# Designing a minibinder for a Flammeovirga T9SS sorting domain protein

The target is a T9SS type A sorting domain-containing protein from Flammeovirga, or possibly one domain of it.

Target sequence: MKKYFLLLNVYLCLSIVSFAQDQVDLSDNLKLINGILAINAKSISGEDSFFQLSEKRSKKTVFWEVFREKGTLKRNYAVERLPKGVYNFQFALDGKALYGEVSNVNKDTSLKVYHSADYKRPYFNANLSEDTLSLDGFFAQDEIVEISIKNENEDEDAYNVKVNLDQGKLKTEYILSDLLPGFYVVRAKLKDRTFVRNFNLK

Starting binder sequence: MFDFDLDDDELDELFESMLKILRKNGKLIMGIKVYEEDEDEVFIFFFEAEDAEELEEAFEIFRALYLSGNADITYAEFSDE

The two are predicted to dock like this:
Amino acid sequence: MKKYFLLLNVYLCLSIVSFAQDQVDLSDNLKLINGILAINAKSISGEDSFFQLSEKRSKKTVFWEVFREKGTLKRNYAVERLPKGVYNFQFALDGKALYGEVSNVNKDTSLKVYHSADYKRPYFNANLSEDTLSLDGFFAQDEIVEISIKNENEDEDAYNVKVNLDQGKLKTEYILSDLLPGFYVVRAKLKDRTFVRNFNLK
Amino acid sequence: MFDFDLDDDELDELFESMLKILRKNGKLIMGIKVYEEDEDEVFIFFFEAEDAEELEEAFEIFRALYLSGNADITYAEFSDE
Repeated sequence: MKKYFLLLNVYLCLSIVSFAQDQVDLSDNLKLINGILAINAKSISGEDSFFQLSEKRSKKTVFWEVFREKGTLKRNYAVERLPKGVYNFQFALDGKALYGEVSNVNKDTSLKVYHSADYKRPYFNANLSEDTLSLDGFFAQDEIVEISIKNENEDEDAYNVKVNLDQGKLKTEYILSDLLPGFYVVRAKLKDRTFVRNFNLK
Repeated sequence: MFDFDLDDDELDELFESMLKILRKNGKLIMGIKVYEEDEDEVFIFFFEAEDAEELEEAFEIFRALYLSGNADITYAEFSDE
């Protein structure tokens, strides 16, 4: 006899939080079964779709995956294999995101779903071609980003500038011909987060 | 994911890059993505490494799966500051 089957079903019912704010509800696409968080969905656009886990206390991202293809999306995250703790998740599909948490504590896993909302994923890219550094990003709600470019072996920034964003978008270039060769870090600093990229200037 | 034919030397270079991140951040959590082509399913297994020995153990699991053509790897760096 499967002695925990009834308890598991009751526990899942009690742990599920009711919501569905915008008539779009991804909660039916996401289940926790035997320590596996299963996503079974279908993407129409192949855009603005991803899964992300962060430690709840530290807010550090521990896993993320972008979904780039239209059609069937099946993922099975072995959350029972995560280090013990509580993790916030964000599951986005076609620009709609579901927020919640998974936990792995004392050999038990659990799933709580909080709410859904519209989402377009922020990003930041840095590309170096010869001595020209091209920056491309999207930062949703922010109006200003601070760009910091620093040689890893020095204390002071080589460049530090605040850039006004056009509808959250960053697209700019820096000519680095006056900088010494070496490994560099470029940071895009916003109100509540920082994006980091590295490059090697030869 | 399409393969870019990482040979053993390139896999060793990948390991060394991950080891540098581990030493910088004090730990590394990695996700090994395993494809099941019959059903178009992907399984993600998580491993945490806090030292080089733990990273090597997890990486050897990935190496075996990658060389069989059924795995990719991802990991996240912690934010600076």

All structures and outcomes here are computed by a structural model, and none is verified by measurement.

1. The binder's Ile29, in its first strand, rests on the target's Val62 and Pro83, while Phe43, in its second strand, lies against target Asn76. What does I29L/F43I do to binding? It is predicted to weaken it. The model cannot place this candidate reliably, so there are no new contacts to read, and neither change can be blamed alone. The starting design remains the baseline.

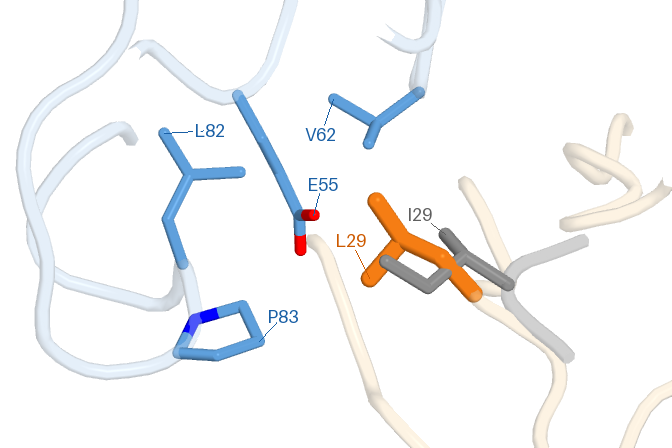
I29L near target Val62, Leu82 and Pro83, with the old side chain in gray, the new one in orange and the target's residues in blue. Here and below, any dashes link polar atoms that lie close in one sampled model; some don't hold up in repeat predictions, and the text doesn't count them.

2. The binder's loop residue Phe78 has no lasting contact with the target. Would you expect F78W to give a stronger or a weaker binder? Neither; the prediction is comparable, and the baseline stays. Tryptophan finds no steady partner either, although binder Val42 adds a backbone hydrogen bond to target Asn76. A larger ring probably offers little unless it has a surface to cover.

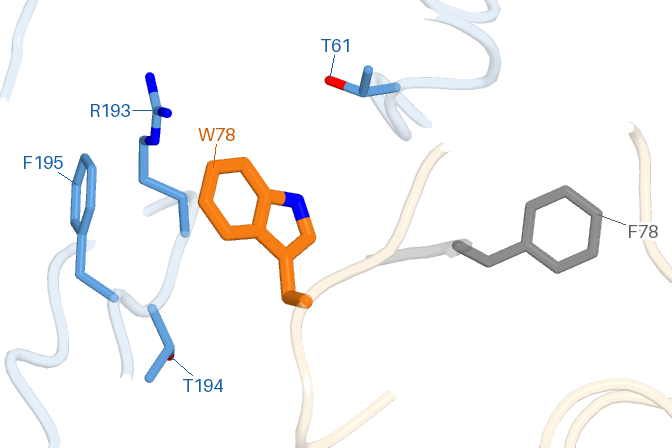
F78W with target Thr61, Arg193, Thr194 and Phe195.

3. Next door, the binder's Ser79 just grazes target Thr194. Should S79T bind worse than the baseline? No, it is expected to bind about as well, and we keep the serine. Threonine brushes target Lys60 instead. Trading one glancing contact for another seems to count for little.

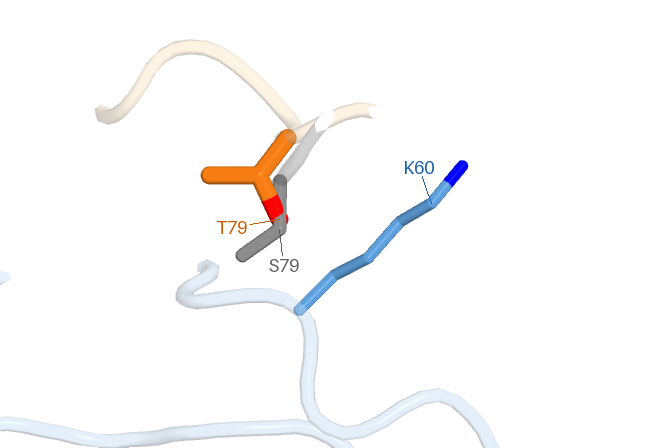
S79T beside target Lys60.

4. Consider F43I/Y75F. The binder's Phe43 leans on target Asn76, and Tyr75, in its third strand, makes no steady contact. How does binding respond? It weakens in the prediction, with no dependable placement on the target, so the pair is dropped. F43I also appeared in the first candidate, but a shared change is not proof of a cause: here the loss of the tyrosine hydroxyl could matter too.

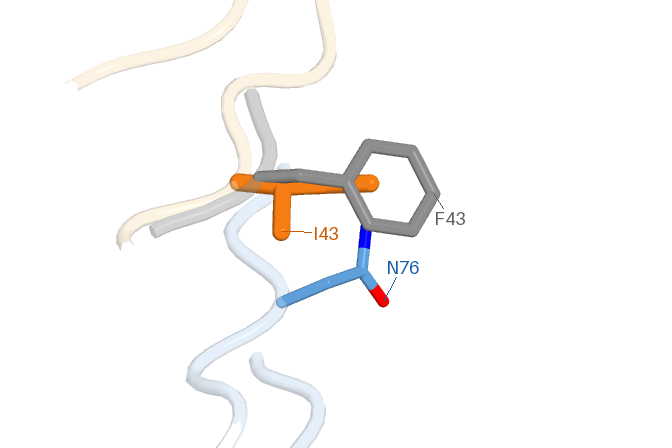
F43I beside target Asn76.

5. In the binder's second strand, Glu41 lies against target Lys74. Binder Ile44 packs on target Phe63, Arg75 and Tyr77, and its backbone hydrogen-bonds with those of Asn76 and Ala78. Is E41I/I44P a stronger or a weaker binder? Weaker, the model predicts, and its position on the target is uncertain. Proline has no backbone NH to donate and fits poorly in a β-strand, so it plausibly disrupts the pairing between the chains. Losing the acid beside a lysine may contribute as well. We keep neither change.

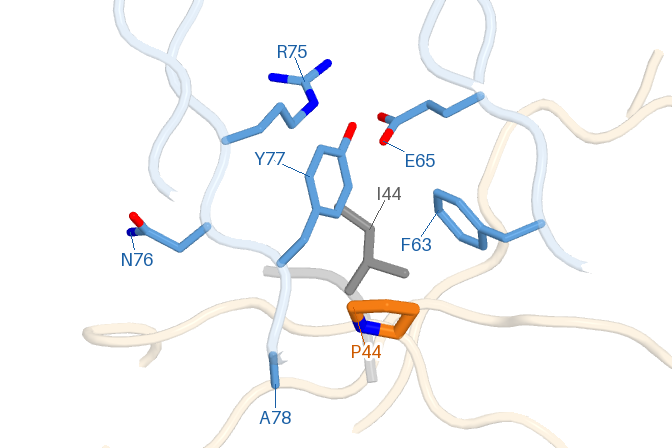
I44P among target Phe63, Arg75, Asn76, Tyr77 and Ala78.

6. The binder's Phe45, also in the second strand, covers target Ala78. Should we expect F45Y to fall behind the baseline? No, it comes out about level, and the baseline stands. The binder shifts on the target, but tyrosine still covers Ala78. The ring the two residues share probably does the work, with room to spare for a hydroxyl.

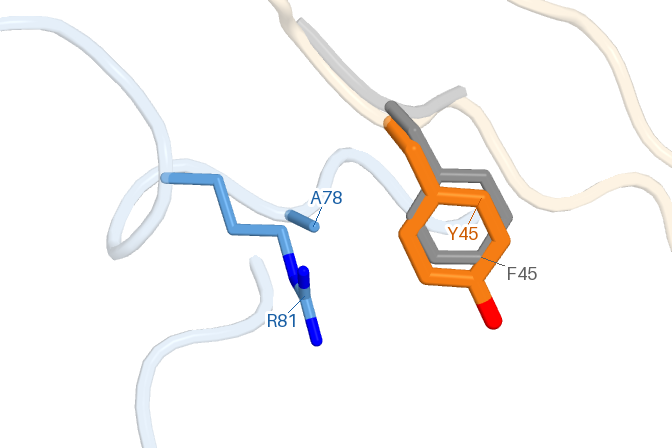
F45Y with target Ala78 and Arg81.

7. At the binder's C-terminus, Glu81 only skims target Arg187. What consequence does E81A have for binding? Essentially none is predicted, so glutamate stays. Alanine makes no steady contact, and binder Phe46 loses touch with target Leu53. Opposite charges that hardly meet, at a presumably mobile chain end, are likely worth little.

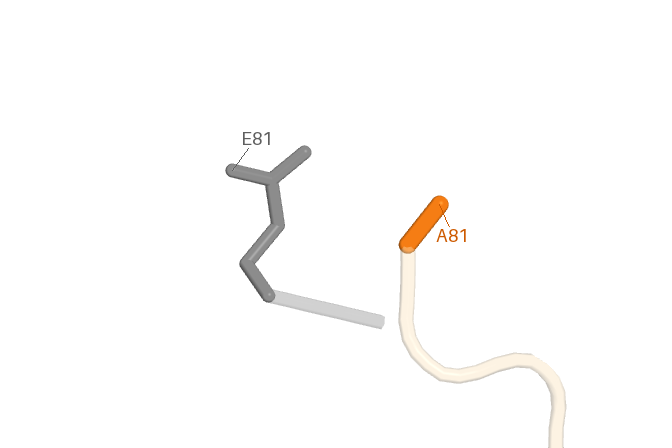
E81A, with no target residue close enough to be drawn.

8. Now take E41I/F43H/F46I/F47K, all in the binder's second strand. Glu41 and Phe43 touch target Lys74 and Asn76, and binder Phe47 has no steady partner. Binder Phe46 nestles among target Leu53, Phe63, Tyr77, Ala78, Arg81 and Leu82. Would you call the result stronger or weaker? Much weaker, by prediction, with no convincing bound arrangement, and it is discarded. Isoleucine may underfill the largely hydrophobic site around position 46, and lysine at 47 may unsettle the binder's own fold. With so many changes at once, both are only possibilities.

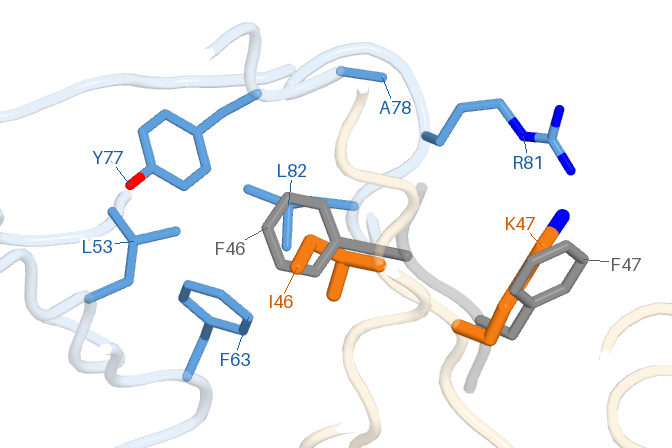
F46I and F47K with target Leu53, Phe63, Tyr77, Ala78, Arg81 and Leu82.

9. The next candidate is I29F/I44F/F47A/A76M. The binder's Ile29 meets target Val62 and Pro83, and its Ile44 meets Phe63, Arg75 and Tyr77. Binder Phe47 has no regular contact, while the binder's loop residue Ala76 sits on target Thr61 and Val62. Should this bind worse than the baseline? Yes, far worse is the prediction, and the model settles on no reliable complex. Enlarging several contact residues together could crowd the interface, while removing the ring at 47 could leave a hole within the binder. None of it is carried forward.

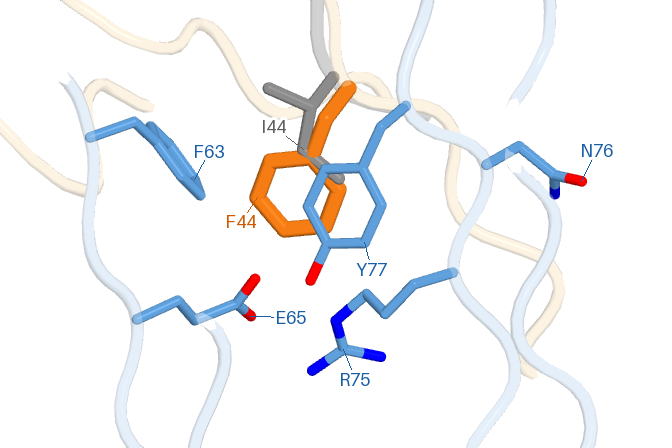
I44F near target Phe63, Glu65, Arg75, Asn76 and Tyr77.

10. The binder's Glu48, in the second strand, packs against target Pro83, and its loop residue Glu77 has no steady partner. What happens to binding with E48I/E77K? It is predicted to weaken, and the baseline holds. Isoleucine might seem a natural neighbor for proline, but no trustworthy placement emerges, so the contacts cannot explain this result.

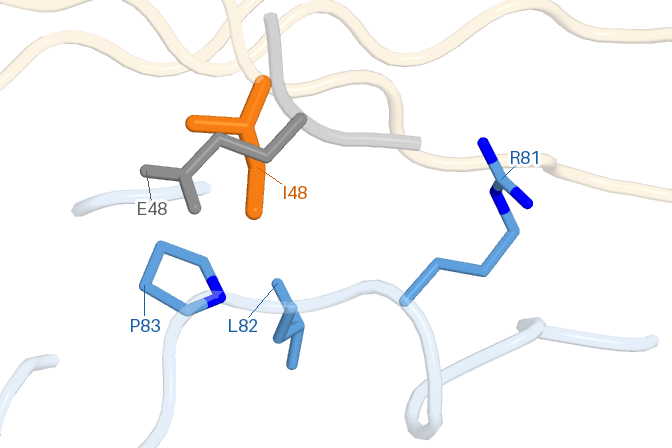
E48I beside target Arg81, Leu82 and Pro83.

11. Recall that the binder's Glu41 lies along target Lys74, and its Ala76 touches target Thr61 and Val62. Does E41K/A76I make a stronger or a weaker binder? A far weaker one in the model, which cannot position it with confidence, so we set it aside. Lysine beside lysine invites repulsion, a reasonable suspect. Isoleucine could also be too long for position 76, and this pair cannot separate the two ideas.

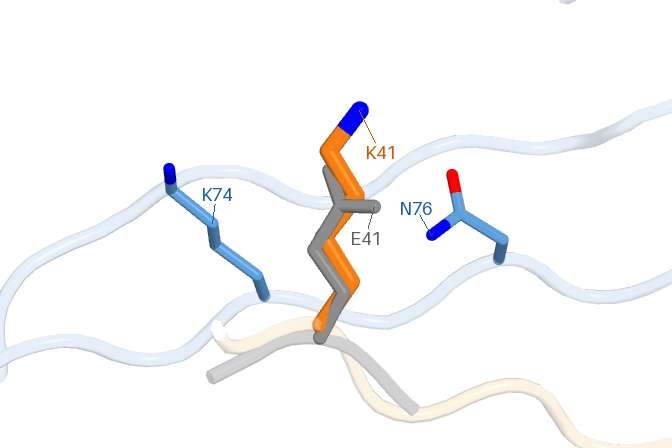
E41K with target Lys74 and Asn76.

12. What about I44F alone, replacing the binder isoleucine that packs on target Phe63, Arg75 and Tyr77: should it bind worse than the baseline? Yes, it is predicted to, and isoleucine stays. No dependable complex is found, and this time the responsibility falls on a single change. The likely reason is that a bulky ring fits badly beside the target's aromatic residues, just where the two backbones must approach to pair.

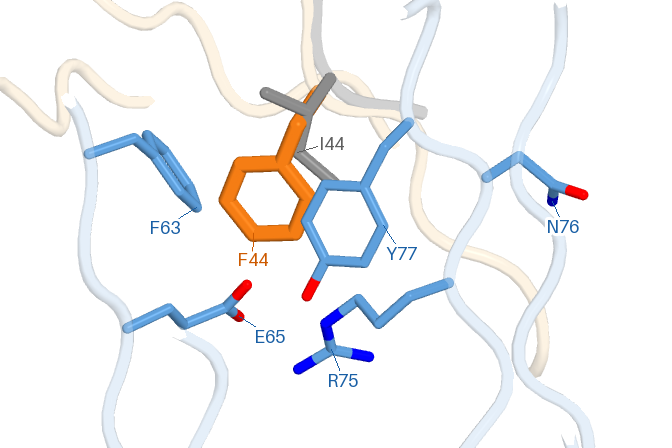
I44F with target Phe63, Arg75, Asn76 and Tyr77.

13. Consider V42S/F43I/I44T/D80E. The binder's Val42 pairs its backbone with target Lys74 and Asn76 and packs on Arg75. Binder Phe43 rests on target Asn76, binder Ile44 on target Phe63, Arg75 and Tyr77, and binder Asp80 grazes target Arg187. What is the effect on binding? Little or none is predicted, and the baseline is unchanged.

Ser42 hydrogen-bonds to the backbone of target Asn76. Thr44 gives up Arg75 but preserves the other packing and the strand pairing, probably because it is compact and β-branched like isoleucine. Binder Ile43 just brushes the target, Glu80 has no steady contact, and Glu41 trades its packing on target Lys74 for a salt bridge. Notice that F43I is tolerated in this company, so a ring at 43 is apparently not essential.

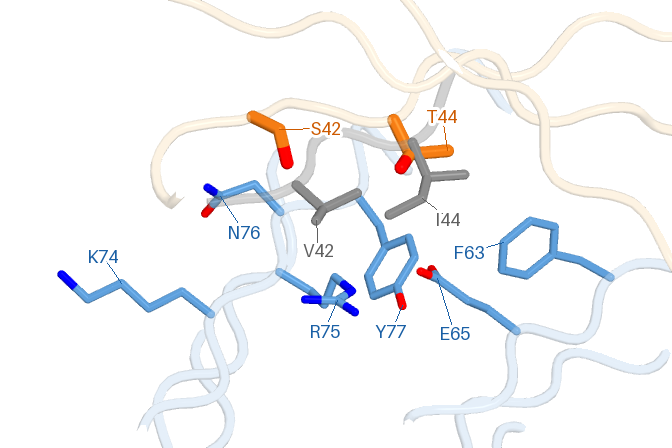
I44T and V42S along target Phe63, Lys74, Arg75, Asn76 and Tyr77.

14. Now try D3Y/V42S/I44T/A76V. The binder's Asp3, in its N-terminal loop, has no steady contact, its Val42 and Ile44 pair with the target strand from Lys74 to Ala78, and its Ala76 touches target Thr61 and Val62. Stronger or weaker? Stronger, the model predicts, and this becomes the baseline.

The binder shifts, and its Phe46 leaves target Leu53. Ser42 and Thr44 maintain the strand pairing, with the serine also hydrogen-bonding to the backbone of target Asn76. Binder Val76 holds alanine's contacts and reaches target Phe63 too, while Tyr3 has no steady partner. A modest increase in hydrophobic bulk at 76 may help, but no change is isolated, and the previous candidate carried V42S/I44T without a gain.

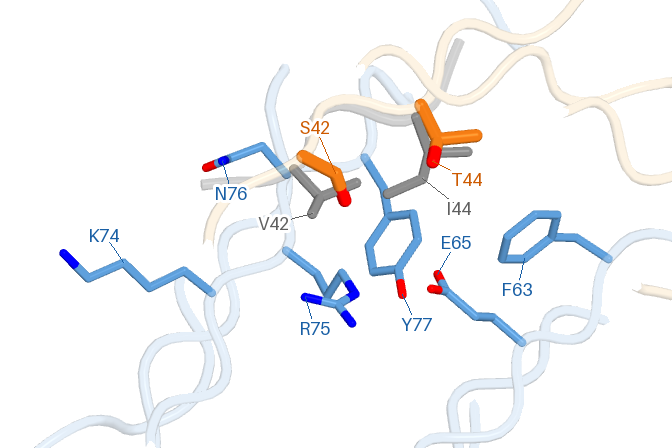
I44T and V42S with target Phe63, Glu65, Lys74, Arg75, Asn76 and Tyr77.

15. Ser17, in the binder's first helix, makes no lasting contact with the target. Should S17I bind worse than the baseline? No, it is predicted to bind far better, and we adopt it. Isoleucine packs on target Glu152 and Phe183. Elsewhere, binder Met1 settles on target Trp64, and binder Glu13 hydrogen-bonds to target Asn153. Here one change earns the credit. A hydrophobic side chain probably covers the phenylalanine as a small, polar serine cannot, giving the helix a foothold away from the paired strands.

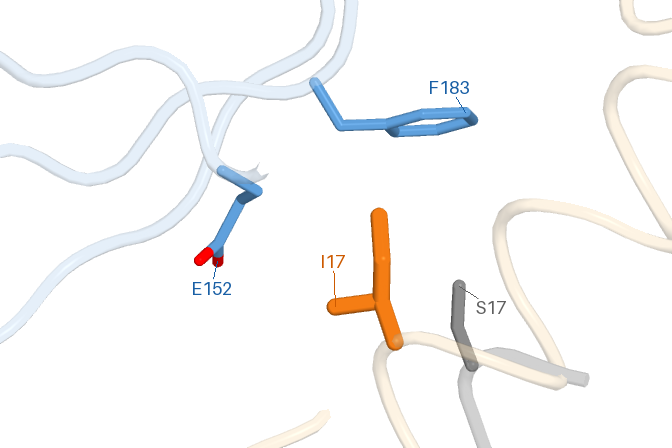
S17I beside target Glu152 and Phe183.

16. Neither Gly31, in the binder's first strand, nor Glu60, in its second helix, steadily touches the target. What does G31A/E60K do to binding? It strengthens it in the prediction, and both changes enter the baseline. Ala31 packs on target Phe63, while binder Lys60 remains out of contact. Binder Thr74 leaves Phe63 and, along with binder Met1 and Tyr3, hydrogen-bonds to target Asn198. The new methyl group may fill a small gap and steady the strand, though an indirect effect of the charge reversal cannot be excluded.

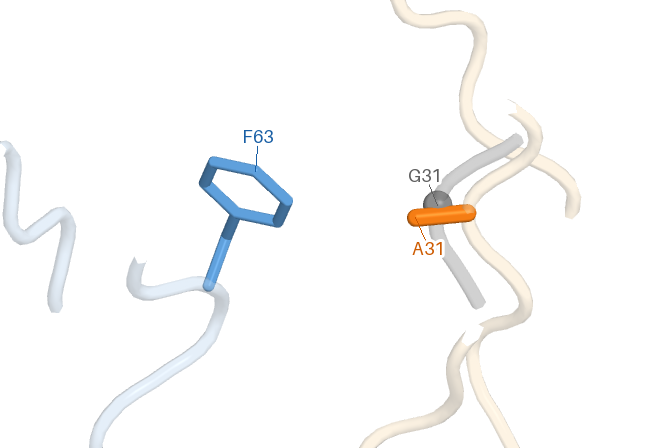
G31A beside target Phe63.

17. In this baseline, the binder's Glu77 forms a salt bridge with target Arg187 but also sits near the like charge of target Glu152. Would E77V be stronger or weaker? Neither; predicted binding is comparable, and glutamate stays. Valine only brushes target Val62, and binder Met1 loses a hydrogen bond to the backbone of target Asn198. Removing an attraction and a repulsion together may roughly cancel out.

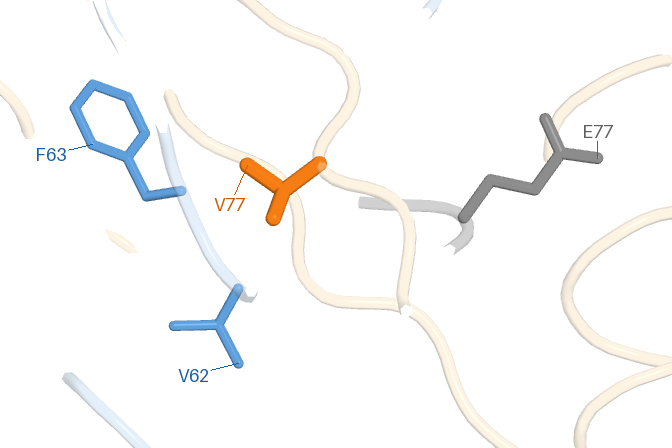
E77V with target Val62 and Phe63.

The best design is candidate 16, which carries D3Y/S17I/G31A/V42S/I44T/E60K/A76V. It is predicted to bind far better than the starting design, with a confidently modelled interface.

Final binder sequence: MFYFDLDDDELDELFEIMLKILRKNGKLIMAIKVYEEDEDESFTFFFEAEDAEELEEAFKIFRALYLSGNADITYVEFSDE

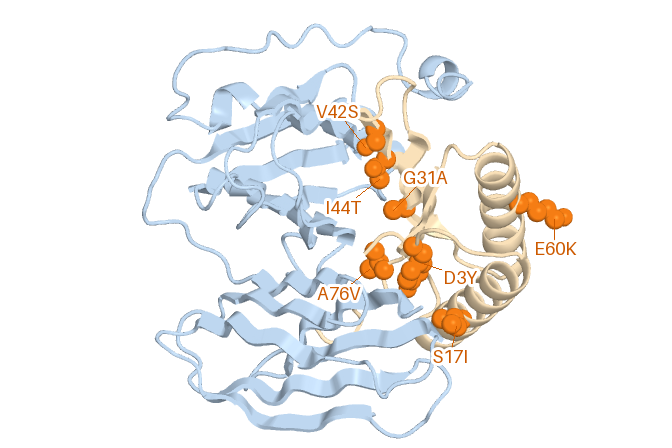
The whole final complex, with the target in pale blue, the binder in pale orange and the side chains that differ from the start as orange spheres.

So what does this target want? The predictions favor a binder strand that pairs with the target's backbone from Lys74 to Ala78. Valine or serine serves at binder position 42, and compact, β-branched isoleucine or threonine at 44. Either phenylalanine or tyrosine can cover target Ala78 from position 45. Phe46 looks worth preserving against target Phe63, Tyr77 and Leu82, although it is never changed alone. Small hydrophobic residues at binder positions 31 and 76, facing target Phe63 and Val62, accompany predicted gains.

The clearest single gain favors a hydrophobic residue at binder position 17. In the final model, binder Tyr3, Leu6 and Leu14 join Ile17 around target Phe183, and the binder's N-terminus hydrogen-bonds to target Asn198. The binder's tail also engages the target from Thr194 to Arg197, though the substitutions tried at 78, 79 and 81, before those contacts form, make little difference.

The predictions argue against a bulky ring at binder position 44 and, less directly, against proline there, lysine at 41 facing target Lys74, and several changes in size at once across the contact strands.